Changing a nanobody against a phage gp6-like connector protein

An aspartate near the amino terminus of the target, the phage gp6-like head-tail connector protein from Rhizobium rhizogenes, met both a tyrosine and an arginine of the starting nanobody. All structures and binding effects described here were computed, not measured.

Target sequence: MLDPIDLVTLEAAKRRLRILHDDEDDSIQDMVTEASAAIIDYVKLDDDELAALSGIQQHTARLACLNLVKWLYNDKDGQLGVKVASGYLPESVTMGLHRIRMPALA

Starting nanobody: QVQLVESGGGLVQAGGSLRLSCAASGSISNIYSMGWYRQAPGKQRDFLAVIYSGGSTNYADSVKGRFTISRDNAKNTAYLQMNSLKVEDTAVYYCAASLQFHVFKRYWGQGTQVTVSS

Folding the sequences together gives this model.
Amino acid sequence: MLDPIDLVTLEAAKRRLRILHDDEDDSIQDMVTEASAAIIDYVKLDDDELAALSGIQQHTARLACLNLVKWLYNDKDGQLGVKVASGYLPESVTMGLHRIRMPALA
Amino acid sequence: QVQLVESGGGLVQAGGSLRLSCAASGSISNIYSMGWYRQAPGKQRDFLAVIYSGGSTNYADSVKGRFTISRDNAKNTAYLQMNSLKVEDTAVYYCAASLQFHVFKRYWGQGTQVTVSS
Repeated sequence: MLDPIDLVTLEAAKRRLRILHDDEDDSIQDMVTEASAAIIDYVKLDDDELAALSGIQQHTARLACLNLVKWLYNDKDGQLGVKVASGYLPESVTMGLHRIRMPALA
Repeated sequence: QVQLVESGGGLVQAGGSLRLSCAASGSISNIYSMGWYRQAPGKQRDFLAVIYSGGSTNYADSVKGRFTISRDNAKNTAYLQMNSLKVEDTAVYYCAASLQFHVFKRYWGQGTQVTVSS
């Protein structure tokens, strides 16, 4: 298993999905971890670079992660999950990620 | 500012068990995740197990069924129960933690040596 760096909390994901119960917490946490790994792989940042992201870059990464979690959650037959594991990300997820590679203003 | 202190490492014979502890202290408000990693000389650091504040866990395939992670949220402490130890489990074991306000940033302990002899 790859190093599980999370970009959002379980509670943030549940809020995005409008889920108020705890019955799916293990499944949603797995989706958060999978989505986070896919985005980190897409942006090619190491641990130190992730920790150093500016406020706007952090917001962008969180939004992309939440969007991908929403897609995975609604993917009941697993078709998207297979594509994500092979390196595919939906355009709605990648459109915001251009801000991650931009230097923070001083 | 978060400090992590591992304990419980040492020398153990193959087939034996050890329990590692990781105590978090300092300017902590809410720990989101606590995890265990290991690094053998000349190798990359390997993920072993993680536990989240809500109790969800994940394990590396190489240790599933042998290692169990748990946590005591009141003590801000994570534990790694390691059973059926093998010589290849010999490594420095590291604890890591993340905080809810910035989950991208991980804090690391200094590590504890585990040596498994045949």

Numbering runs sequentially along each chain, not by an antibody scheme. Changed residues always belong to the nanobody, and their contact partners to the target. Each candidate was built on, and compared with, the best design so far, called the baseline.

The first candidate carried Val103Leu in the CDR3 loop, where valine lay against target Leu7 and Val8. Under this change, the predicted interface became stronger, and the candidate became the baseline. Leucine touched Val8 and Thr9, and its longer nonpolar side chain probably fitted this target loop better.

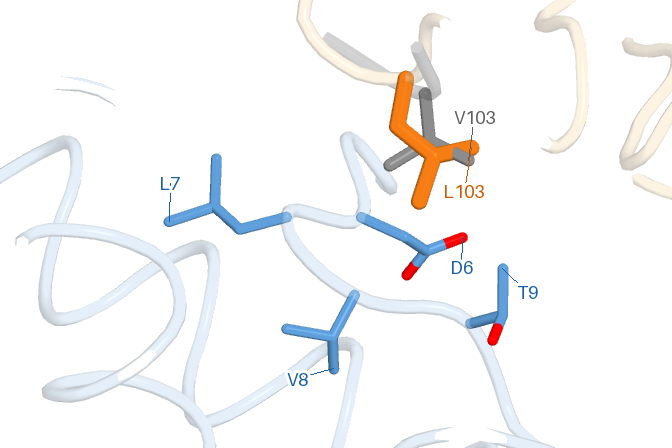
Val103Leu beside target Asp6 to Thr9, with the old side chain gray, the new one orange and target residues blue. Dashes in these pictures mark polar contacts in a single prediction; the text counts only contacts that most of the models share.

Next came Tyr32Arg/Tyr52Phe/Leu103Ser. Tyr32, in CDR1, touched target Thr9 and hydrogen-bonded to Gln29 and the Leu10 backbone; Tyr52, in CDR2, hydrogen-bonded to Asp6 and Thr33; Leu103 covered Val8 and Thr9. Predicted binding went down sharply. The nanobody could not be placed reliably, though losing hydroxyl groups and nonpolar surface together was a plausible cause.

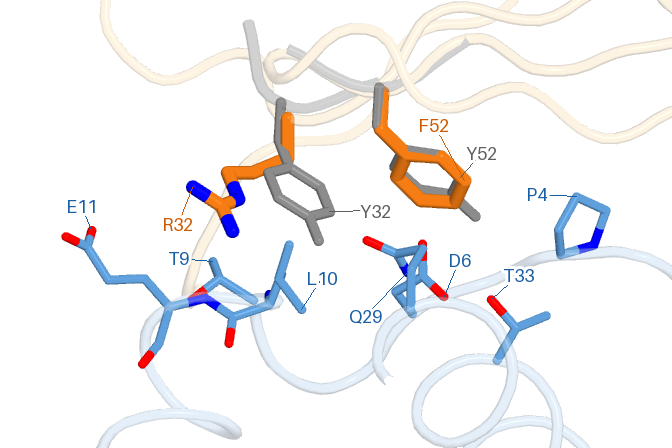
Tyr32Arg/Tyr52Phe overlaid on the earlier pose, near target Asp6, Leu10, Gln29 and Thr33.

Lys105Arg altered a CDR3 residue resting on target Ala51. It appeared inconsequential for predicted binding and was not kept. Arginine offered the same charge and the same contact, and a new backbone hydrogen bond between nanobody Phe104 and target Ala51 brought no evident benefit.

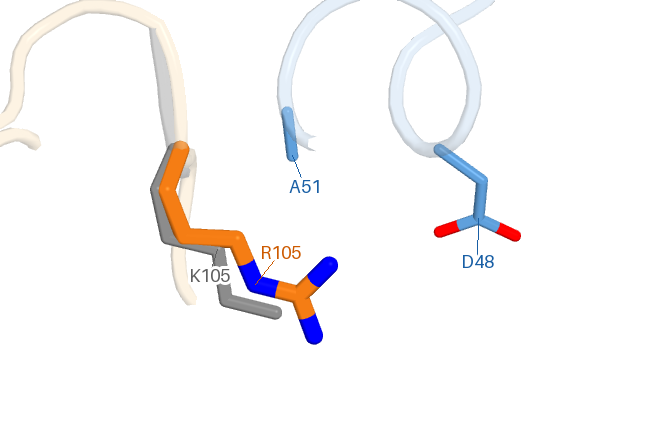
Lys105Arg near target Asp48 and Ala51.

Tyr32Lys/Tyr52His/Ser56Ile replaced the tyrosines bonded to target Gln29 and Asp6, along with a CDR2 serine bonded to Asp26. Under these changes, the modelled interface became far weaker. No dependable arrangement emerged, perhaps because so much hydrogen bonding was disturbed at once.

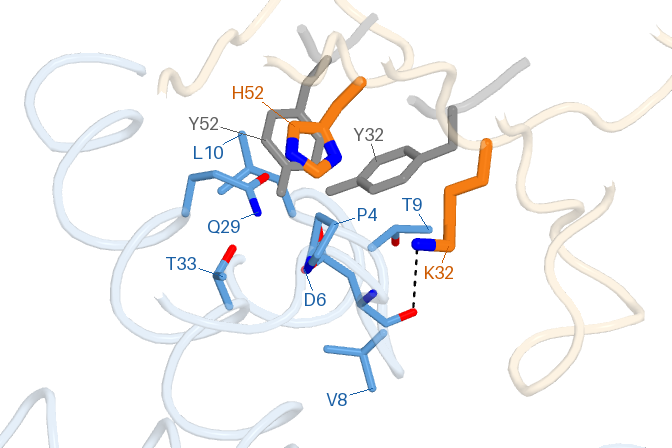
Tyr32Lys/Tyr52His near target Asp6, Thr9, Gln29 and Thr33.

Tyr32Ser/Val50Asp/Leu103Val shortened the side chains beside target Thr9 and put a charge where Val50, in CDR2, met Pro4. Computed binding fell steeply, leaving the new contacts uncertain. Valine at 103 had been tolerated in the starting design, so suspicion fell more on the missing tyrosine or on an aspartate pressed against proline.

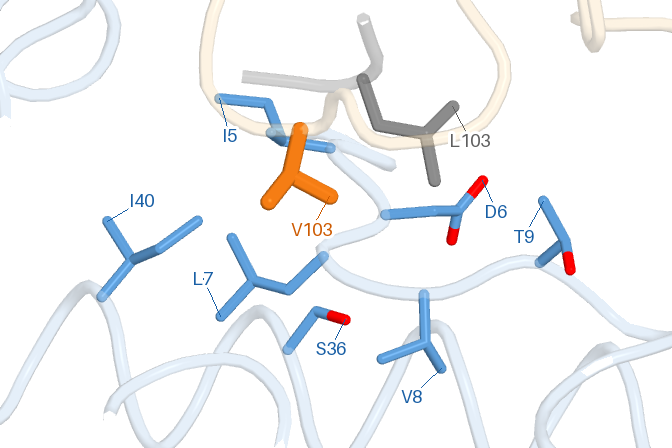
Leu103Val overlaid on the earlier pose, near target Ile5 to Thr9.

Leu103Lys/Phe104Tyr changed the leucine on target Val8 and Thr9 and its neighbor, which sat in a pocket of target Leu7, Leu50, Leu53, Gln58, Ala61 and Arg62. The pair appeared highly detrimental to predicted binding. No trustworthy placement was found; a charge and a hydroxyl may have been poor matches for this largely nonpolar surface.

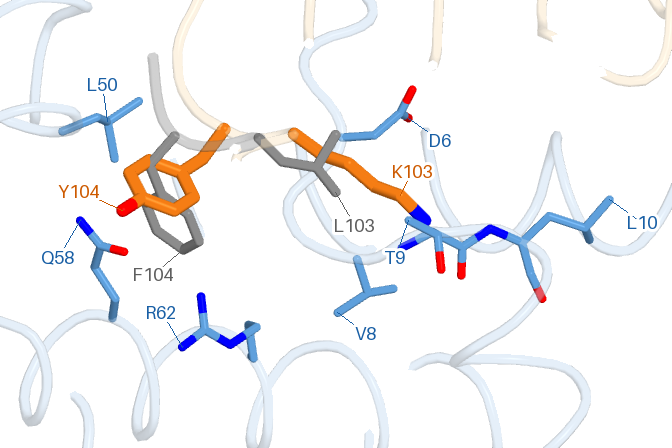
Leu103Lys/Phe104Tyr overlaid on the earlier pose, near target Val8, Leu50, Gln58 and Arg62.

Tyr32His/Ser56Val/Gln100Tyr replaced the tyrosine bonded to target Leu10 and Gln29, the serine bonded to Asp26, and a CDR3 glutamine that grazed Thr9 and Glu11. Under these changes, the predicted interface became neither stronger nor weaker, so the baseline stood. His32 only brushed Asp6 and Thr9, while Val56 lay on Asp25 and Gln29, and Tyr100 on Thr9. Nanobody Tyr52 gained a hydrogen bond to Gln29, and Val50 lost touch with Pro4. Gains and losses may have cancelled.

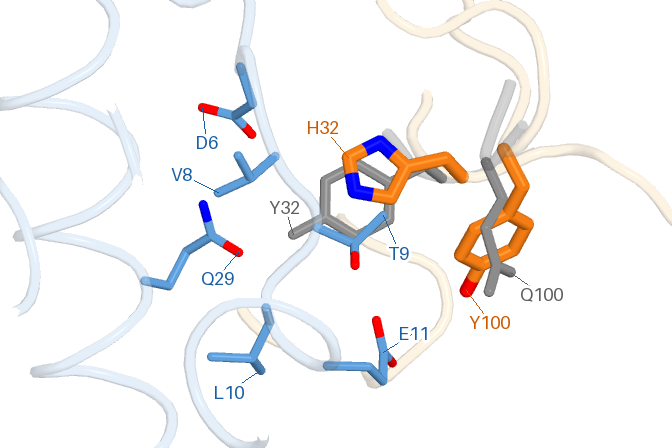
Tyr32His/Gln100Tyr near target Asp6, Thr9, Glu11 and Gln29.

Val50Met/Arg106Tyr changed the valine on target Pro4 and a CDR3 arginine that touched Ile5 and formed salt bridges with Asp3 and Asp47. Expected binding went far down, and the complex could not be modelled with confidence. Tyrosine cannot form those salt bridges, although crowding by methionine may also have mattered.

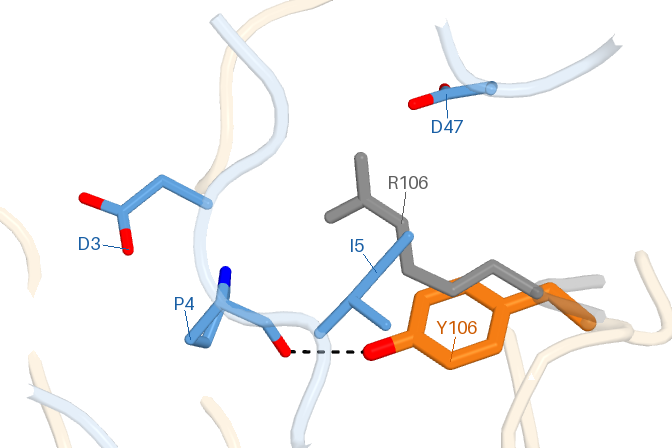
Arg106Tyr near target Asp3, Pro4, Ile5 and Asp47.

Gln100Lys/Phe104His combined a change at the fringe, near target Thr9 and Glu11, with one in the leucine-lined pocket. It appeared very harmful to computed binding. The new contacts were unresolved, but histidine, smaller and more polar than phenylalanine, probably suited the pocket less well.

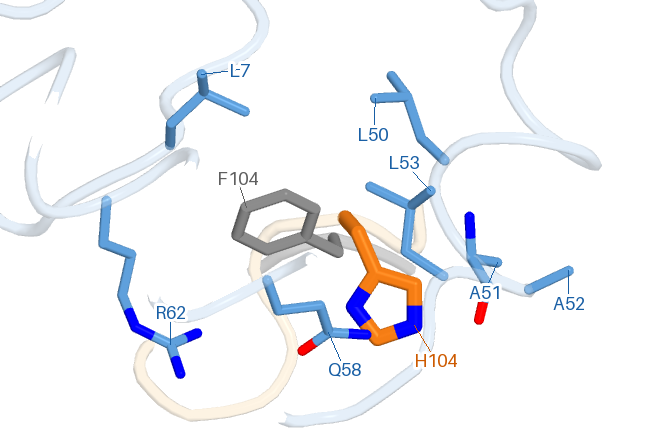
Phe104His overlaid on the earlier pose, near target Leu7, Leu50, Leu53 and Gln58.

His102Asn/Lys105Arg changed a CDR3 histidine with no lasting target contact and the lysine on Ala51. Under this pair, the modelled interface became stronger, and both changes joined the baseline. Asn102 skimmed Gln58 and Arg62, Arg105 stayed on Ala51, and nanobody Phe47 gained contact with target Asp3. Since Lys105Arg alone had made little difference, the gain seemed to require His102Asn, by itself or with the arginine. Its faint contacts did not explain why.

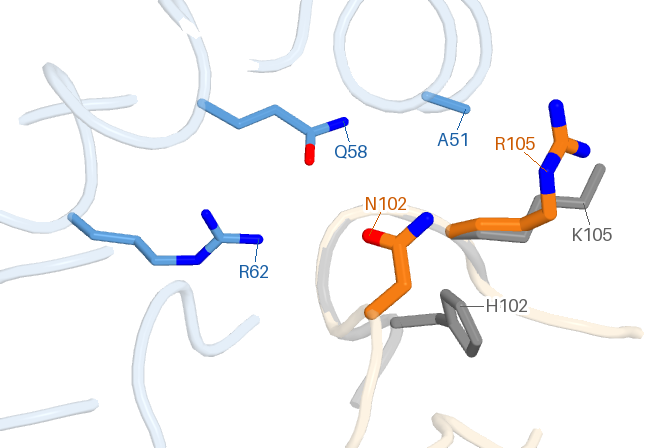
His102Asn/Lys105Arg near target Ala51, Gln58 and Arg62.

Asn58Lys replaced a CDR2 asparagine that touched target Met1 and hydrogen-bonded to Asp30. Predicted binding stayed put, as did the baseline. Lysine kept the Met1 contact and formed a salt bridge with Asp30, but nanobody Phe47 lost contact with target Leu2 and Asp3, possibly offsetting the benefit.

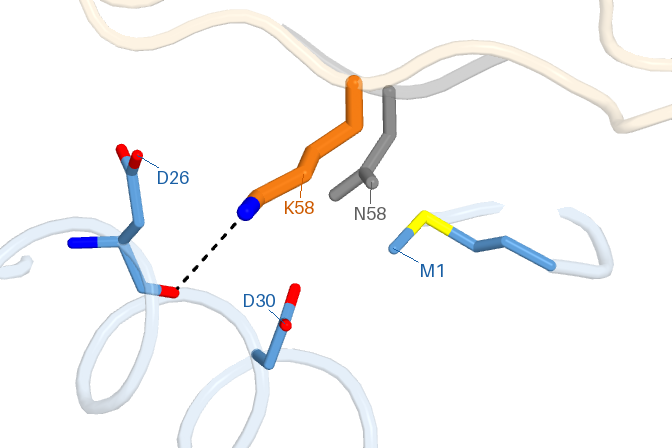
Asn58Lys near target Met1, Asp26 and Asp30.

Val50Met/Tyr52Thr/Phe104Leu altered the valine on target Pro4, the tyrosine bonded to Asp6 and Thr33, and the ring in the pocket. The set appeared strongly detrimental to modelled binding and gave no reliable complex. Removing the aromatic rings may have left gaps, though methionine at 50 was again a suspect.

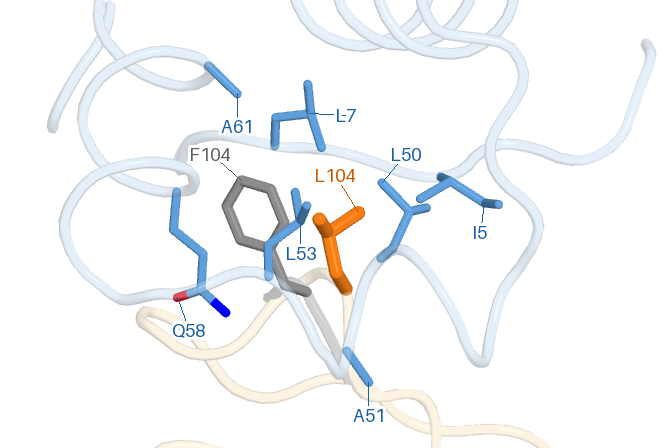
Phe104Leu overlaid on the earlier pose, near target Leu7, Leu50, Leu53 and Ala61.

Tyr32Met/Tyr59Phe/Leu103Arg changed the tyrosine bonded to target Leu10 and Gln29, a CDR2 tyrosine just reaching Met1, and the leucine that now spanned Asp6 to Thr9. Under these changes, the predicted interface became much weaker, and its geometry was uncertain. Lost hydrogen bonds at 32 or a bulky charge at 103 could have been responsible.

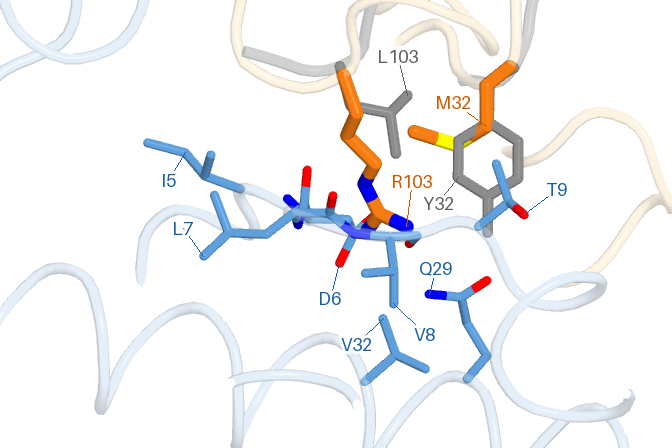
Tyr32Met/Leu103Arg overlaid on the earlier pose, near target Ile5 to Thr9 and Gln29.

Leu103Tyr changed only the leucine lying along target Asp6 to Thr9. Computed binding dropped sharply, with no dependable placement. This one change was enough to upset the model, suggesting that the site had little room for a large, rigid ring with a polar tip.

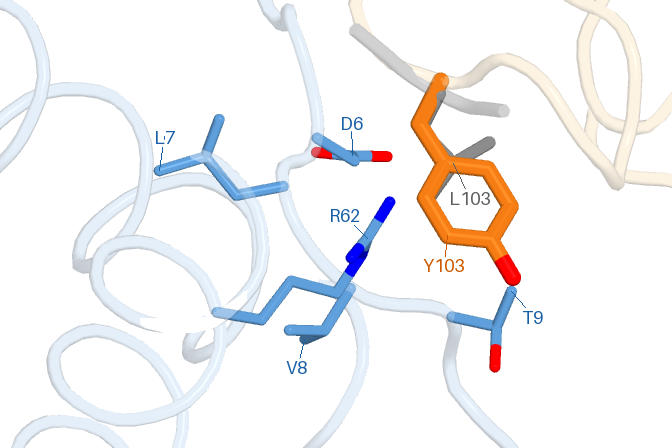
Leu103Tyr near target Asp6 to Thr9 and Arg62.

Tyr59Ile/Asn102Leu/Leu103Arg altered light contacts with target Met1, Gln58 and Arg62, as well as the leucine along Asp6 to Thr9. It appeared very damaging to predicted binding, and no contacts could be assigned. Arginine at 103 was a plausible cause, though it was not tested alone.

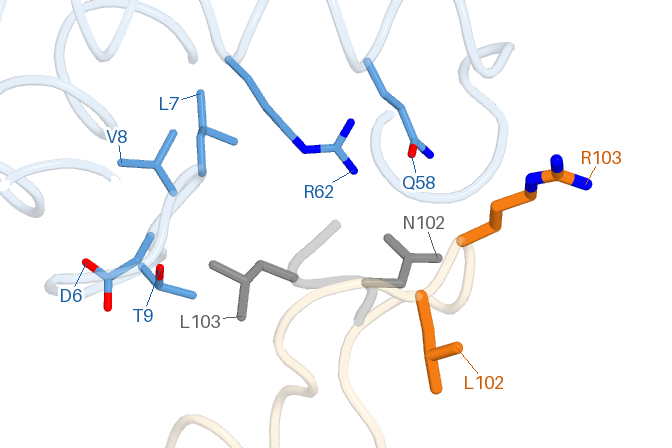
Asn102Leu/Leu103Arg overlaid on the earlier pose, near target Asp6 to Thr9, Gln58 and Arg62.

Leu103His/Phe104Val replaced the adjacent residues that both touched target Leu7. Under this pair, the computed interface became far weaker. The structure was too uncertain to read, but a polar ring at 103 and an underfilled pocket at 104 could each have contributed.

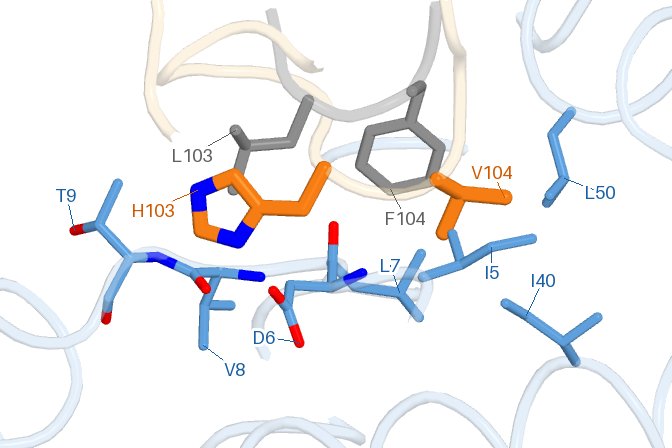
Leu103His/Phe104Val overlaid on the earlier pose, near target Ile5 to Thr9 and Leu50.

Tyr32Lys/Tyr52Val exchanged the tyrosines that between them bonded to target Asp6, Leu10, Gln29 and Thr33. Predicted binding went down heavily, and the nanobody had no well-defined position. An unchanged CDR3 apparently could not make up for replacing both rings.

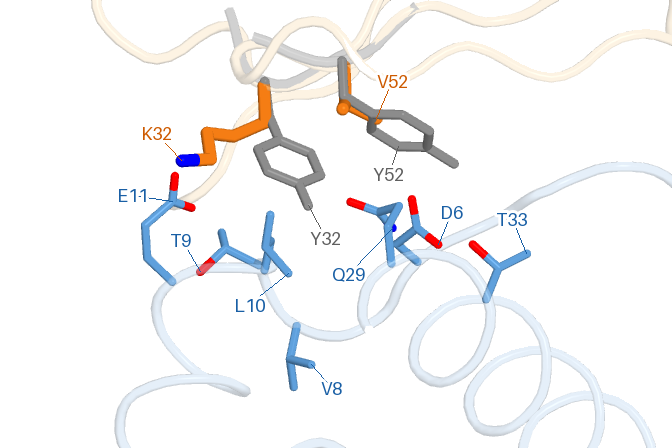
Tyr32Lys/Tyr52Val overlaid on the earlier pose, near target Asp6, Leu10, Gln29 and Thr33.

Gly54Ser/Ser56Ile/Asn58Lys lay wholly in CDR2, where the glycine had no steady partner, the serine bonded to target Asp26, and the asparagine met Met1 and Asp30. The set appeared beneficial to predicted binding and entered the baseline. Ser54 grazed Leu10, and Ile56 rested on Asp25 and Gln29. Lys58 touched Met1, formed salt bridges with Asp26 and Asp30, and hydrogen-bonded to the Asp26 backbone, while nanobody Phe47 again lost target Leu2 and Asp3. Asn58Lys alone had been neutral, so replacing Ser56 may have freed Asp26 for the lysine, or the added packing may have helped.

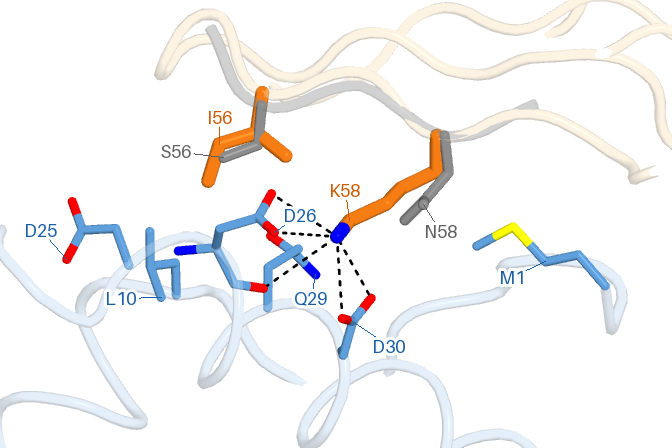
Ser56Ile/Asn58Lys near target Met1, Asp25, Asp26, Gln29 and Asp30.

Tyr32Ser/Leu103Ile/Arg105Leu changed the tyrosine bonded to target Leu10 and Gln29, the leucine along Asp6 to Thr9, and an arginine now only skimming Ala51. Under these changes, the predicted interface became much weaker. Ser32 had no stable contact, Ile103 covered Asp6 to Val8 but missed Thr9, and Leu105 still skimmed Ala51. Nanobody Lys58 also lost its bond to the Asp26 backbone, and Phe104 its contact with Arg62. A looser hold around target Thr9 probably contributed.

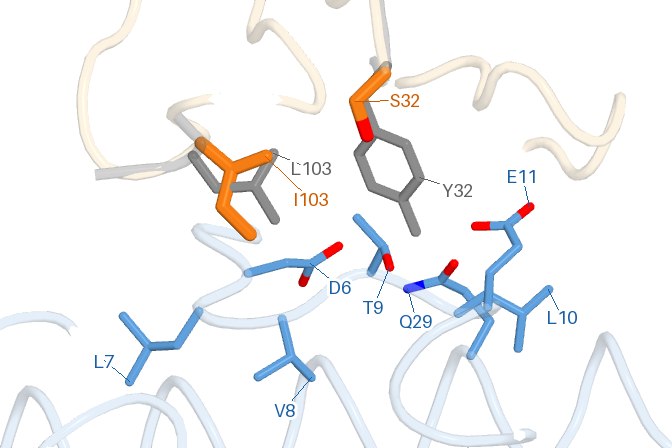
Tyr32Ser/Leu103Ile near target Asp6 to Glu11 and Gln29.

The best design overall carried Gly54Ser/Ser56Ile/Asn58Lys/His102Asn/Val103Leu/Lys105Arg. It was predicted to bind far better than the starting nanobody, with a confidently modelled interface.

Final nanobody: QVQLVESGGGLVQAGGSLRLSCAASGSISNIYSMGWYRQAPGKQRDFLAVIYSSGITKYADSVKGRFTISRDNAKNTAYLQMNSLKVEDTAVYYCAASLQFNLFRRYWGQGTQVTVSS

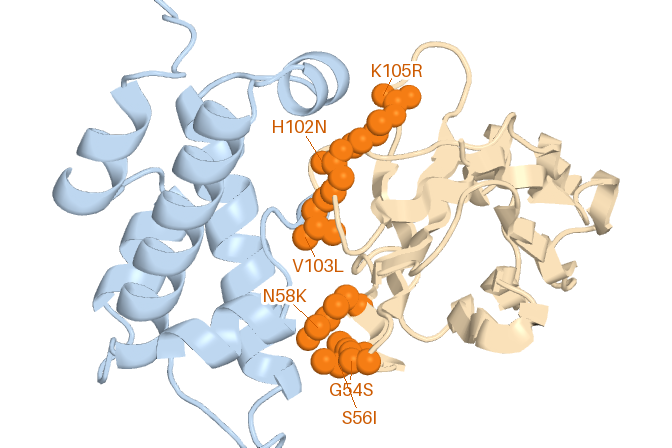
The final complex, with the target pale blue, the nanobody pale orange and side chains that differ from the start as orange spheres.

Against this target, the predictions favored a nonpolar center in CDR3: leucine at 103 along target Asp6 to Thr9, and phenylalanine at 104 in the leucine-lined pocket. They favored positive charges facing the target's aspartates, with Arg106 at Asp3 and Asp47, and Lys58, accompanied by Ser54 and Ile56, at Asp26 and Asp30. Tyrosines at 32 and 52 supplied both packing and hydrogen bonds. Nanobody Phe47 and Val50 covered target Pro4, while framework Tyr37 and Trp108 hydrogen-bonded to target Asp3 and Asp47, respectively.

The clearest thing to avoid, by these predictions, was tyrosine at 103. Every candidate that put a polar or charged residue there, or replaced Val50, Tyr52, Phe104 or Arg106, also fared far worse, as did all but one that replaced Tyr32. Those changes came in groups, so their individual costs remained uncertain.